The binder, a 122-residue nanobody, covered a surface of helices, strands and loops on a ribosomal protein eL8/eL30/eS12/Gadd45 domain-containing protein from unclassified Candidatus Epulonipiscium.

Target sequence: MNKIYQLLSLSQKGRNLISGEFAAKQAVLDNKAFLVIVSKEASENTKKLFRDKCNYRNISIRIWGESSLLGKCLGKDYRVVIALTNEKLATKILSMIDEHEPIPGQSLIEK

Starting binder: QVQLVETGGGLVQPGGSLRLSCTASGYWFSLSYMNWVRQAPGKGLEWLSGIYLDGTRYYYVDSVKGRFTISRDNAKNTLYLQMNSLQPDDTAVYFCAAWQKLATPSHVKIYWGQGTQVTVSS

Folding the sequences together gives this model.
Amino acid sequence: MNKIYQLLSLSQKGRNLISGEFAAKQAVLDNKAFLVIVSKEASENTKKLFRDKCNYRNISIRIWGESSLLGKCLGKDYRVVIALTNEKLATKILSMIDEHEPIPGQSLIEK
Amino acid sequence: QVQLVETGGGLVQPGGSLRLSCTASGYWFSLSYMNWVRQAPGKGLEWLSGIYLDGTRYYYVDSVKGRFTISRDNAKNTLYLQMNSLQPDDTAVYFCAAWQKLATPSHVKIYWGQGTQVTVSS
Repeated sequence: MNKIYQLLSLSQKGRNLISGEFAAKQAVLDNKAFLVIVSKEASENTKKLFRDKCNYRNISIRIWGESSLLGKCLGKDYRVVIALTNEKLATKILSMIDEHEPIPGQSLIEK
Repeated sequence: QVQLVETGGGLVQPGGSLRLSCTASGYWFSLSYMNWVRQAPGKGLEWLSGIYLDGTRYYYVDSVKGRFTISRDNAKNTLYLQMNSLQPDDTAVYFCAAWQKLATPSHVKIYWGQGTQVTVSS
């Protein structure tokens, strides 16, 4: 059982999440998104589109999760793109996705 | 527009304390790893401490461990460094730095503040 999917389900129930490629894109363009999750199974075009839009706007994006599981936790058949619209929930989910990455402090002063 | 502004530097006697603050503009603060870095006169940059997004994980270089405490308040977009038992060797310009990981595996943005001077002298 993956706790990240549980938090996504809670985010949907609290109306802190927008899902679907078109709706998520609008949330990014409207600066409502704090974190975008794109399924690992998304097309490369979809991944590139959201990476580019999010990077330009300083919005964090992660390629994470399976489309069927993303859909299931939100009460859908499948979902490819999700936008988190609540800062605290986005921070928690992002921390869990990045759990095993080290803080890159030394690289701030690399030659 | 991303800005980081350090405050709280100044002149202090050996053994004294200072609390540095770094205030960020924008909602991105809670989604960045935050760091303190210093540069002593005539020397290179020295990374001192870093803190995770939600403040529950943090790291220190050995030379400041036990004397310095990093913390963050995401509601106020502010990073803190409590500095105790200051010595002349701690004299430096202190910078806050944000490390924002926008995409995995490797799109990172780094933002720096302007720095605040800390001088430890009799």

CDR1 lay near target Phe34 and Glu87, CDR2 ran from target Leu94 to Ile103, and CDR3 reached target Ile61, Arg62 and Leu108. Numbering is sequential along each chain rather than by an antibody scheme. All structures and binding changes here were predicted by computation, not observed in experiments. Each trial mutated the parent, meaning the best design up to that point.

## Trial 1: positions 28 and 99

Compared with the parent, the binder carrying Trp28 to Thr and Trp99 to Leu showed a predicted gain in affinity. In CDR1, Trp28 had held no steady contact, whereas Thr28 rested against target Phe34 and Glu87. In CDR3, Leu99 kept the tryptophan's contacts with target Pro104 and Leu108. Smaller side chains may have fitted more easily, but neither mutation was tested alone. Both were carried forward.

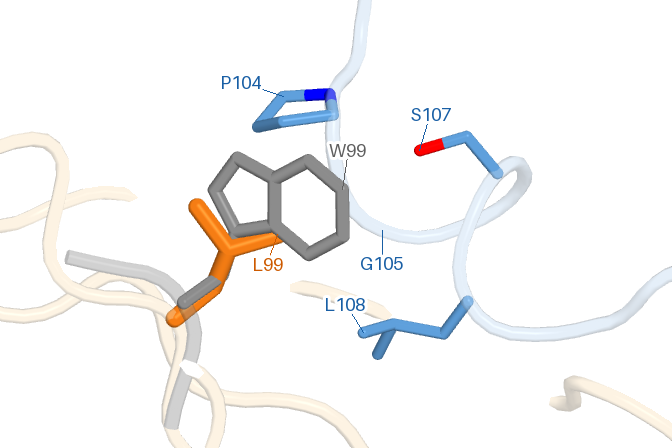
Trp99 to Leu near target Pro104 and Leu108, with the old side chain gray, the new one orange and target residues blue. Throughout, dashed lines are the polar contacts of just the one model drawn; only those that persist from model to model count as bonds in the text.

## Trial 2: positions 30 and 57

Following Ser30 to Arg and Arg57 to Asp, modelled binding was severely impaired. Ser30 in CDR1 had hydrogen-bonded to target Glu87 and Thr91, and Arg57 in CDR2 to the backbone of target Glu99. The variant could not be placed reliably, so disruption of those bonds was only a plausible cause. The parent stayed.

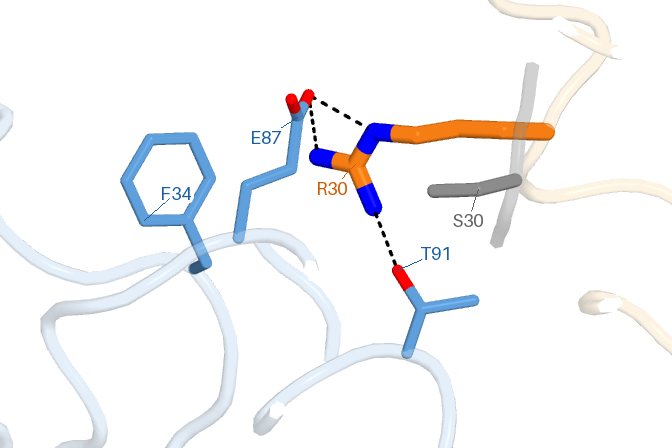
Ser30 to Arg near target Phe34, Glu87 and Thr91.

## Trial 3: position 103

The mutation was Ala103 to Leu. Relative to the parent, predicted affinity was lowered. This CDR3 alanine had only grazed target Asn55, Ile61 and Arg62, while leucine pressed against target Arg51 and Ile61. The added contact did not explain the loss, though the branched shape may have fitted poorly. Alanine was retained.

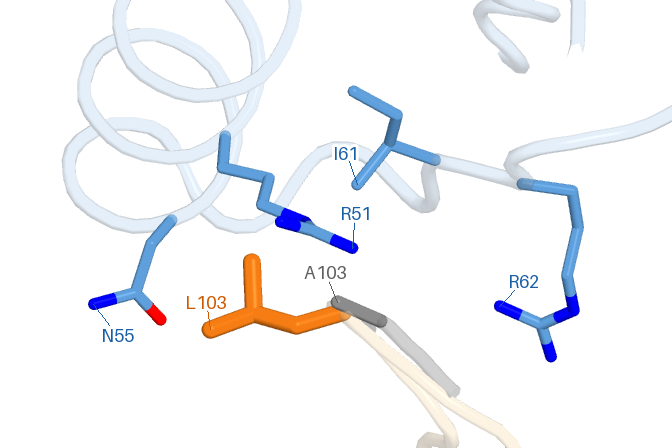
Ala103 to Leu beside target Arg51, Asn55, Ile61 and Arg62.

## Trial 4: positions 52 and 101

The binder carrying Tyr52 to Asn and Lys101 to Ile gained computed affinity over the parent. Position 52 in CDR2 made only glancing contact before and after. In CDR3, Ile101 kept the backbone hydrogen bond to target Arg62 and exchanged lysine's salt bridge with target Glu101 for nonpolar contact with target Pro104. Binder Asp54 and Arg57 gained hydrogen bonds to target Ser95 and the target Glu101 backbone, respectively, suggesting that CDR2 had settled more closely. Both mutations were kept, their contributions unresolved.

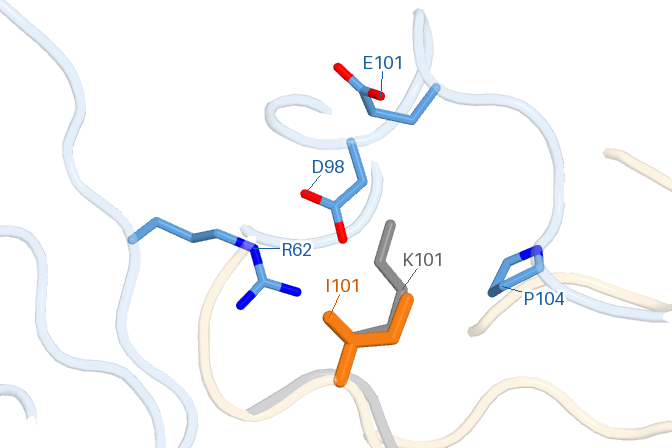
Lys101 to Ile among target Arg62, Glu101 and Pro104.

## Trial 5: position 100

Following Gln100 to Leu, predicted binding was essentially unchanged. Neither residue at this CDR3 position touched the target steadily, and new contacts from binder Leu102 and Val108 brought no evident benefit. Glutamine stayed.

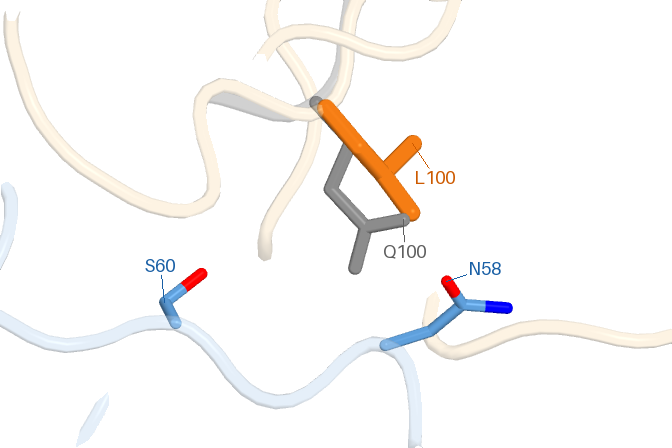
Gln100 to Leu near target Asn58 and Ser60.

## Trial 6: position 59

The mutation was Tyr59 to Leu, in CDR2. Expected affinity rose above the parent's. Both side chains lay against target Ile103, which may have suited a compact aliphatic partner. Binder Tyr33 also reached that isoleucine and binder Ala97 met target Leu108, while binder Ile101 lost its contact with target Pro104 and binder Lys109 its bond to target Asn58. Leu59 was carried forward.

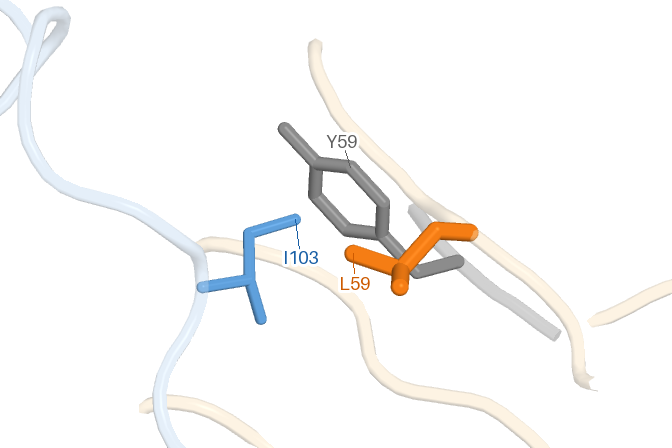
Tyr59 to Leu beside target Ile103.

## Trial 7: position 59

Compared with the parent, the binder carrying Leu59 to Val showed about the same predicted affinity. Valine still touched target Ile103, suggesting that either aliphatic residue sufficed. Elsewhere, contacts were gained at target Ile109 and lost at target Gly105 and Leu108. The parent kept leucine.

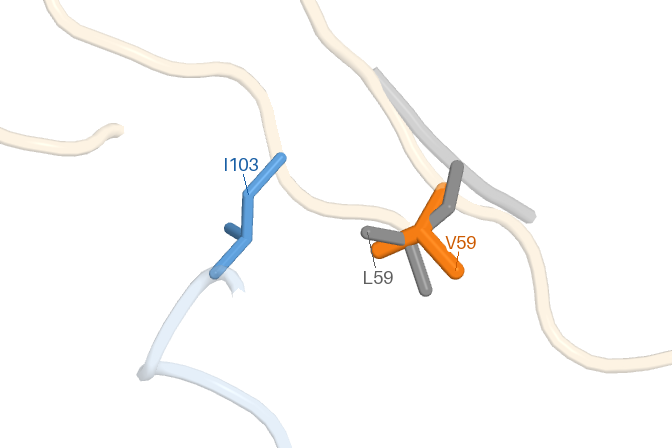
Leu59 to Val beside target Ile103.

## Trial 8: position 102

After Leu102 to Gln, the complex showed much weaker modelled binding. This CDR3 residue kept its contact with target Asn58 and its backbone hydrogen bonds to target Ile61 and Arg62, even adding a bond to the target Ile59 backbone. Binder Ala97 lost touch with target Leu108. These changes hardly explained so large a drop, though stripping water from a polar amide may have been costly. The mutation was dropped.

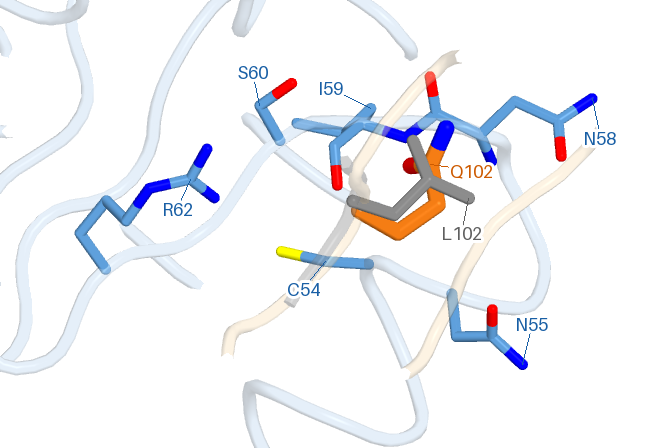
Leu102 to Gln near target Asn58, Ile59 and Arg62.

## Trial 9: position 103

The mutation was Ala103 to Phe. Relative to the parent, computed affinity was raised. Where alanine had scarcely reached the surface, phenylalanine lay against target Arg51, Ile61 and Ile63, and its backbone hydrogen-bonded to target Arg62. Binder Gln100 also gained bonds to target Asn58 and Ser60. Since leucine had fared worse than alanine, the ring's flat shape and reach probably mattered more than hydrophobicity alone. Phe103 joined the parent.

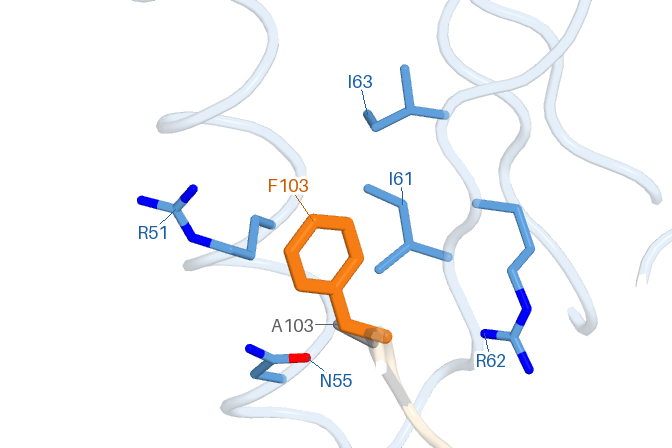
Ala103 to Phe among target Arg51, Ile61, Arg62 and Ile63.

## Trial 10: position 57

Against the parent, the binder carrying Arg57 to Asn showed a large predicted loss of affinity. Arginine had hydrogen-bonded to the backbone of target Asp98, Glu99 and Glu101. Asparagine kept only the contact with target Ile103, presumably being too short to reach those carbonyls. Arginine was retained.

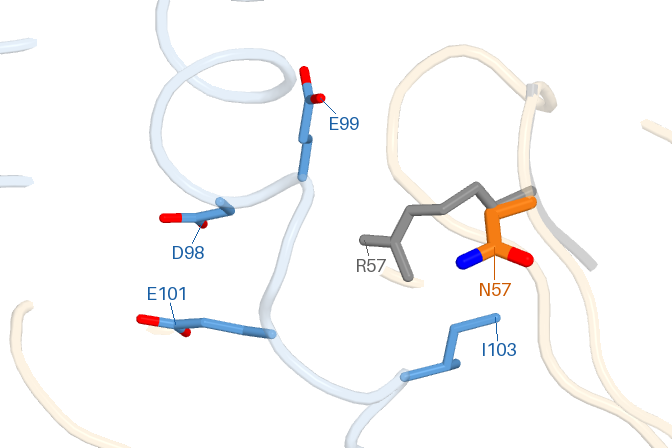
Arg57 to Asn near target Asp98, Glu99, Glu101 and Ile103.

## Trial 11: positions 31 and 33

Following Leu31 to Arg and Tyr33 to Ala, computed binding fell sharply. In CDR1, Leu31 had touched target Phe34 and Thr91, and Tyr33 had covered target Ile103 and Pro104. No dependable bound arrangement emerged. Adding charge at one largely nonpolar patch, removing a ring from another, or both could have been responsible. Neither mutation was kept.

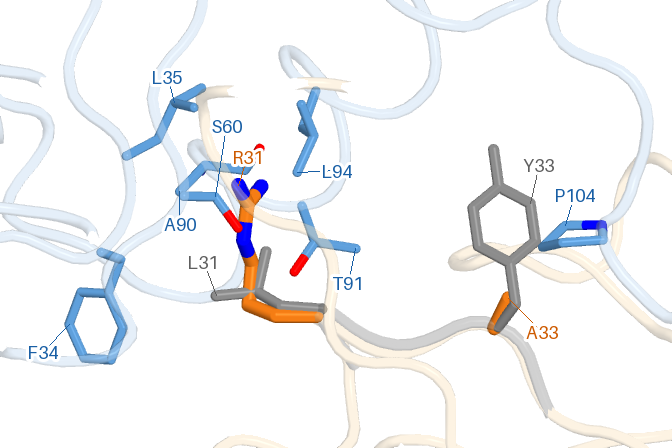
Leu31 to Arg and Tyr33 to Ala, overlaid on the parent's pose, near target Phe34, Thr91 and Pro104.

## Trial 12: positions 28 and 31

The mutations were Thr28 to Phe and Leu31 to Phe. Predicted affinity fell below the parent's. Phe28 lost threonine's contacts with target Phe34 and Glu87, echoing the earlier tryptophan. Phe31 added target Glu87 and Ala90 to leucine's contacts, but binder Ser30 lost its bond to target Thr91. The rings together may have crowded CDR1, and the parent stayed.

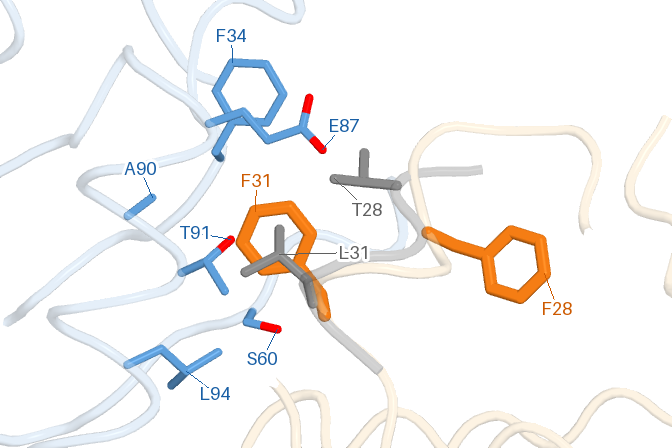
Thr28 to Phe and Leu31 to Phe near target Phe34, Glu87, Ala90 and Thr91.

## Trial 13: positions 102 and 103

The binder carrying Leu102 to Pro and Phe103 to Ser had far lower expected affinity than the parent. Its position on the target was uncertain. Proline lacks the backbone NH that could pair with target Ile61, and serine offers no ring to cover target Arg51 and Ile63, so either might have loosened CDR3. Both were discarded.

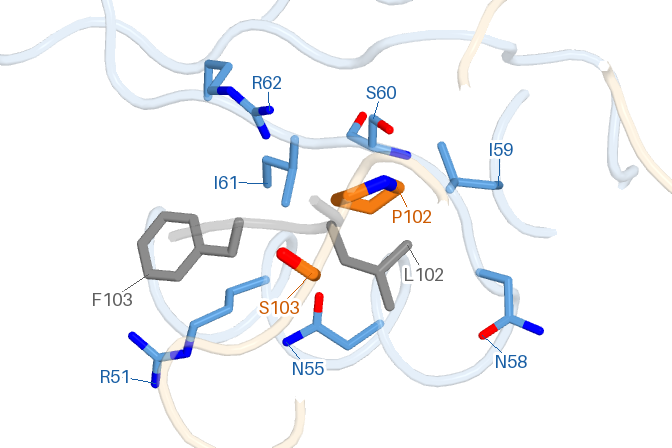
Leu102 to Pro and Phe103 to Ser, overlaid on the parent's pose, near target Arg51, Ile61 and Arg62.

## Trial 14: positions 33 and 101

Following Tyr33 to Phe and Ile101 to Leu, modelled binding was greatly impaired. Phe33 still covered target Ile103 and Pro104, while Leu101 kept the backbone bond to target Arg62 and touched target Pro104. Binder Gln100 lost its bond to target Ser60, and binder Lys109 its contact with target Asn58. These modest shifts left the size of the loss unexplained. The parent was retained.

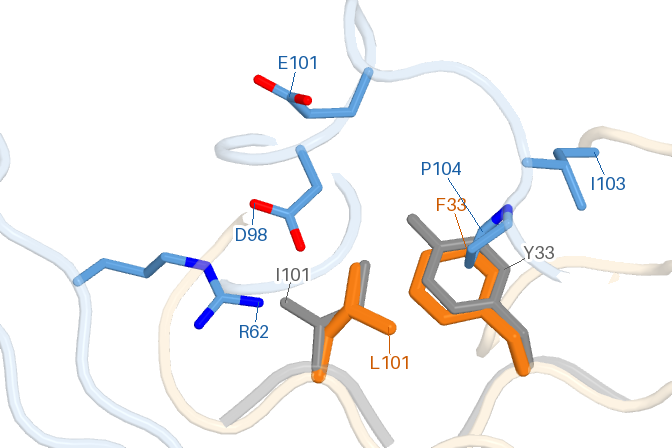
Tyr33 to Phe and Ile101 to Leu near target Arg62, Asp98, Ile103 and Pro104.

## Trial 15: positions 50 and 57

The mutations were Gly50 to Thr and Arg57 to Phe, both in CDR2. Predicted affinity dropped far below the parent's. Thr50 leaned on target Ile103, which glycine had only brushed. Phe57 touched it too, but lacked arginine's bonds to the target backbone. That loss was a likely cause, as with Asn57, although Thr50 may have contributed. Neither was kept.

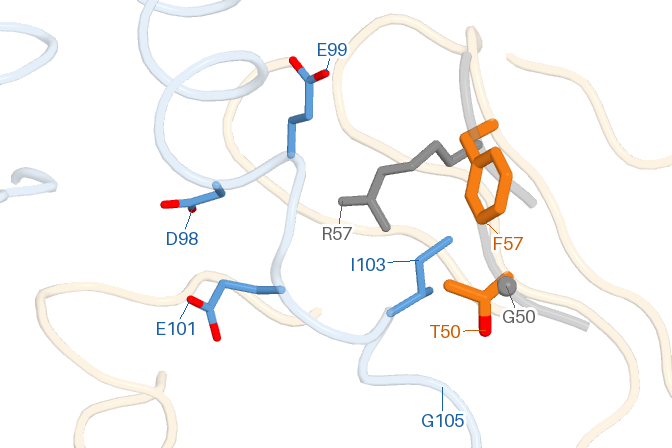
Gly50 to Thr and Arg57 to Phe near target Asp98, Glu99, Glu101 and Ile103.

## Trial 16: positions 30 and 109

Compared with the parent, the binder carrying Ser30 to Tyr and Lys109 to Ser showed a steep loss of computed affinity. Ser30 had bonded to target Glu87 and Thr91, and Lys109 in CDR3 had touched target Asn58. The variant had no trustworthy placement. As with Arg30, bulk may have been the problem, but neither replacement of Ser30 was tested alone. The parent stayed.

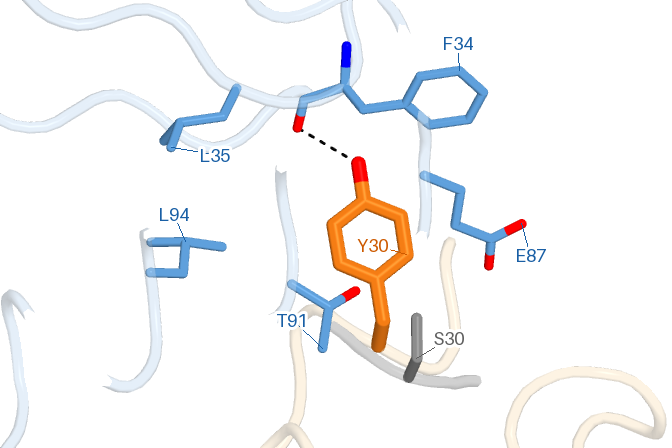
Ser30 to Tyr near target Phe34, Glu87 and Thr91.

## The best design and what the target favored

The design from trial 9 ranked highest, with predicted binding far better than the start's. It carried Trp28 to Thr, Tyr52 to Asn, Tyr59 to Leu, Trp99 to Leu, Lys101 to Ile and Ala103 to Phe.

Final binder: QVQLVETGGGLVQPGGSLRLSCTASGYTFSLSYMNWVRQAPGKGLEWLSGINLDGTRYLYVDSVKGRFTISRDNAKNTLYLQMNSLQPDDTAVYFCAALQILFTPSHVKIYWGQGTQVTVSS

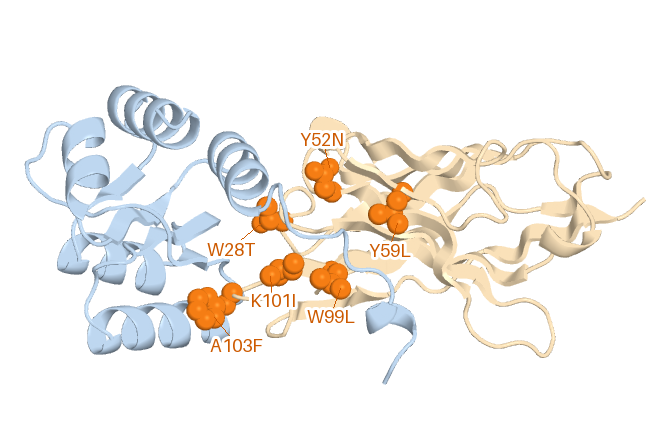
The final complex, with the target pale blue, the binder pale orange and side chains that differ from the start as orange spheres.

The predictions favored a CDR3 whose backbone bonded to target Ile61 and Arg62, with nonpolar leucine at binder position 102 and an aromatic ring at 103. In CDR2, they favored Arg57, a long hydrogen-bond donor reaching the backbone of target Asp98, Glu99 and Glu101, and leucine or valine at binder position 59 against target Ile103. Single mutations supported each of these side-chain preferences.

Paired mutations pointed less certainly to small polar residues at binder positions 28 and 30 near target Glu87, leucine at 31 against target Phe34, and binder Tyr33, Leu99 and Ile101 around target Pro104. The predictions argued against adding bulk to CDR1, replacing binder Arg57, putting a polar amide at position 102, or assuming that more contact would mean tighter binding.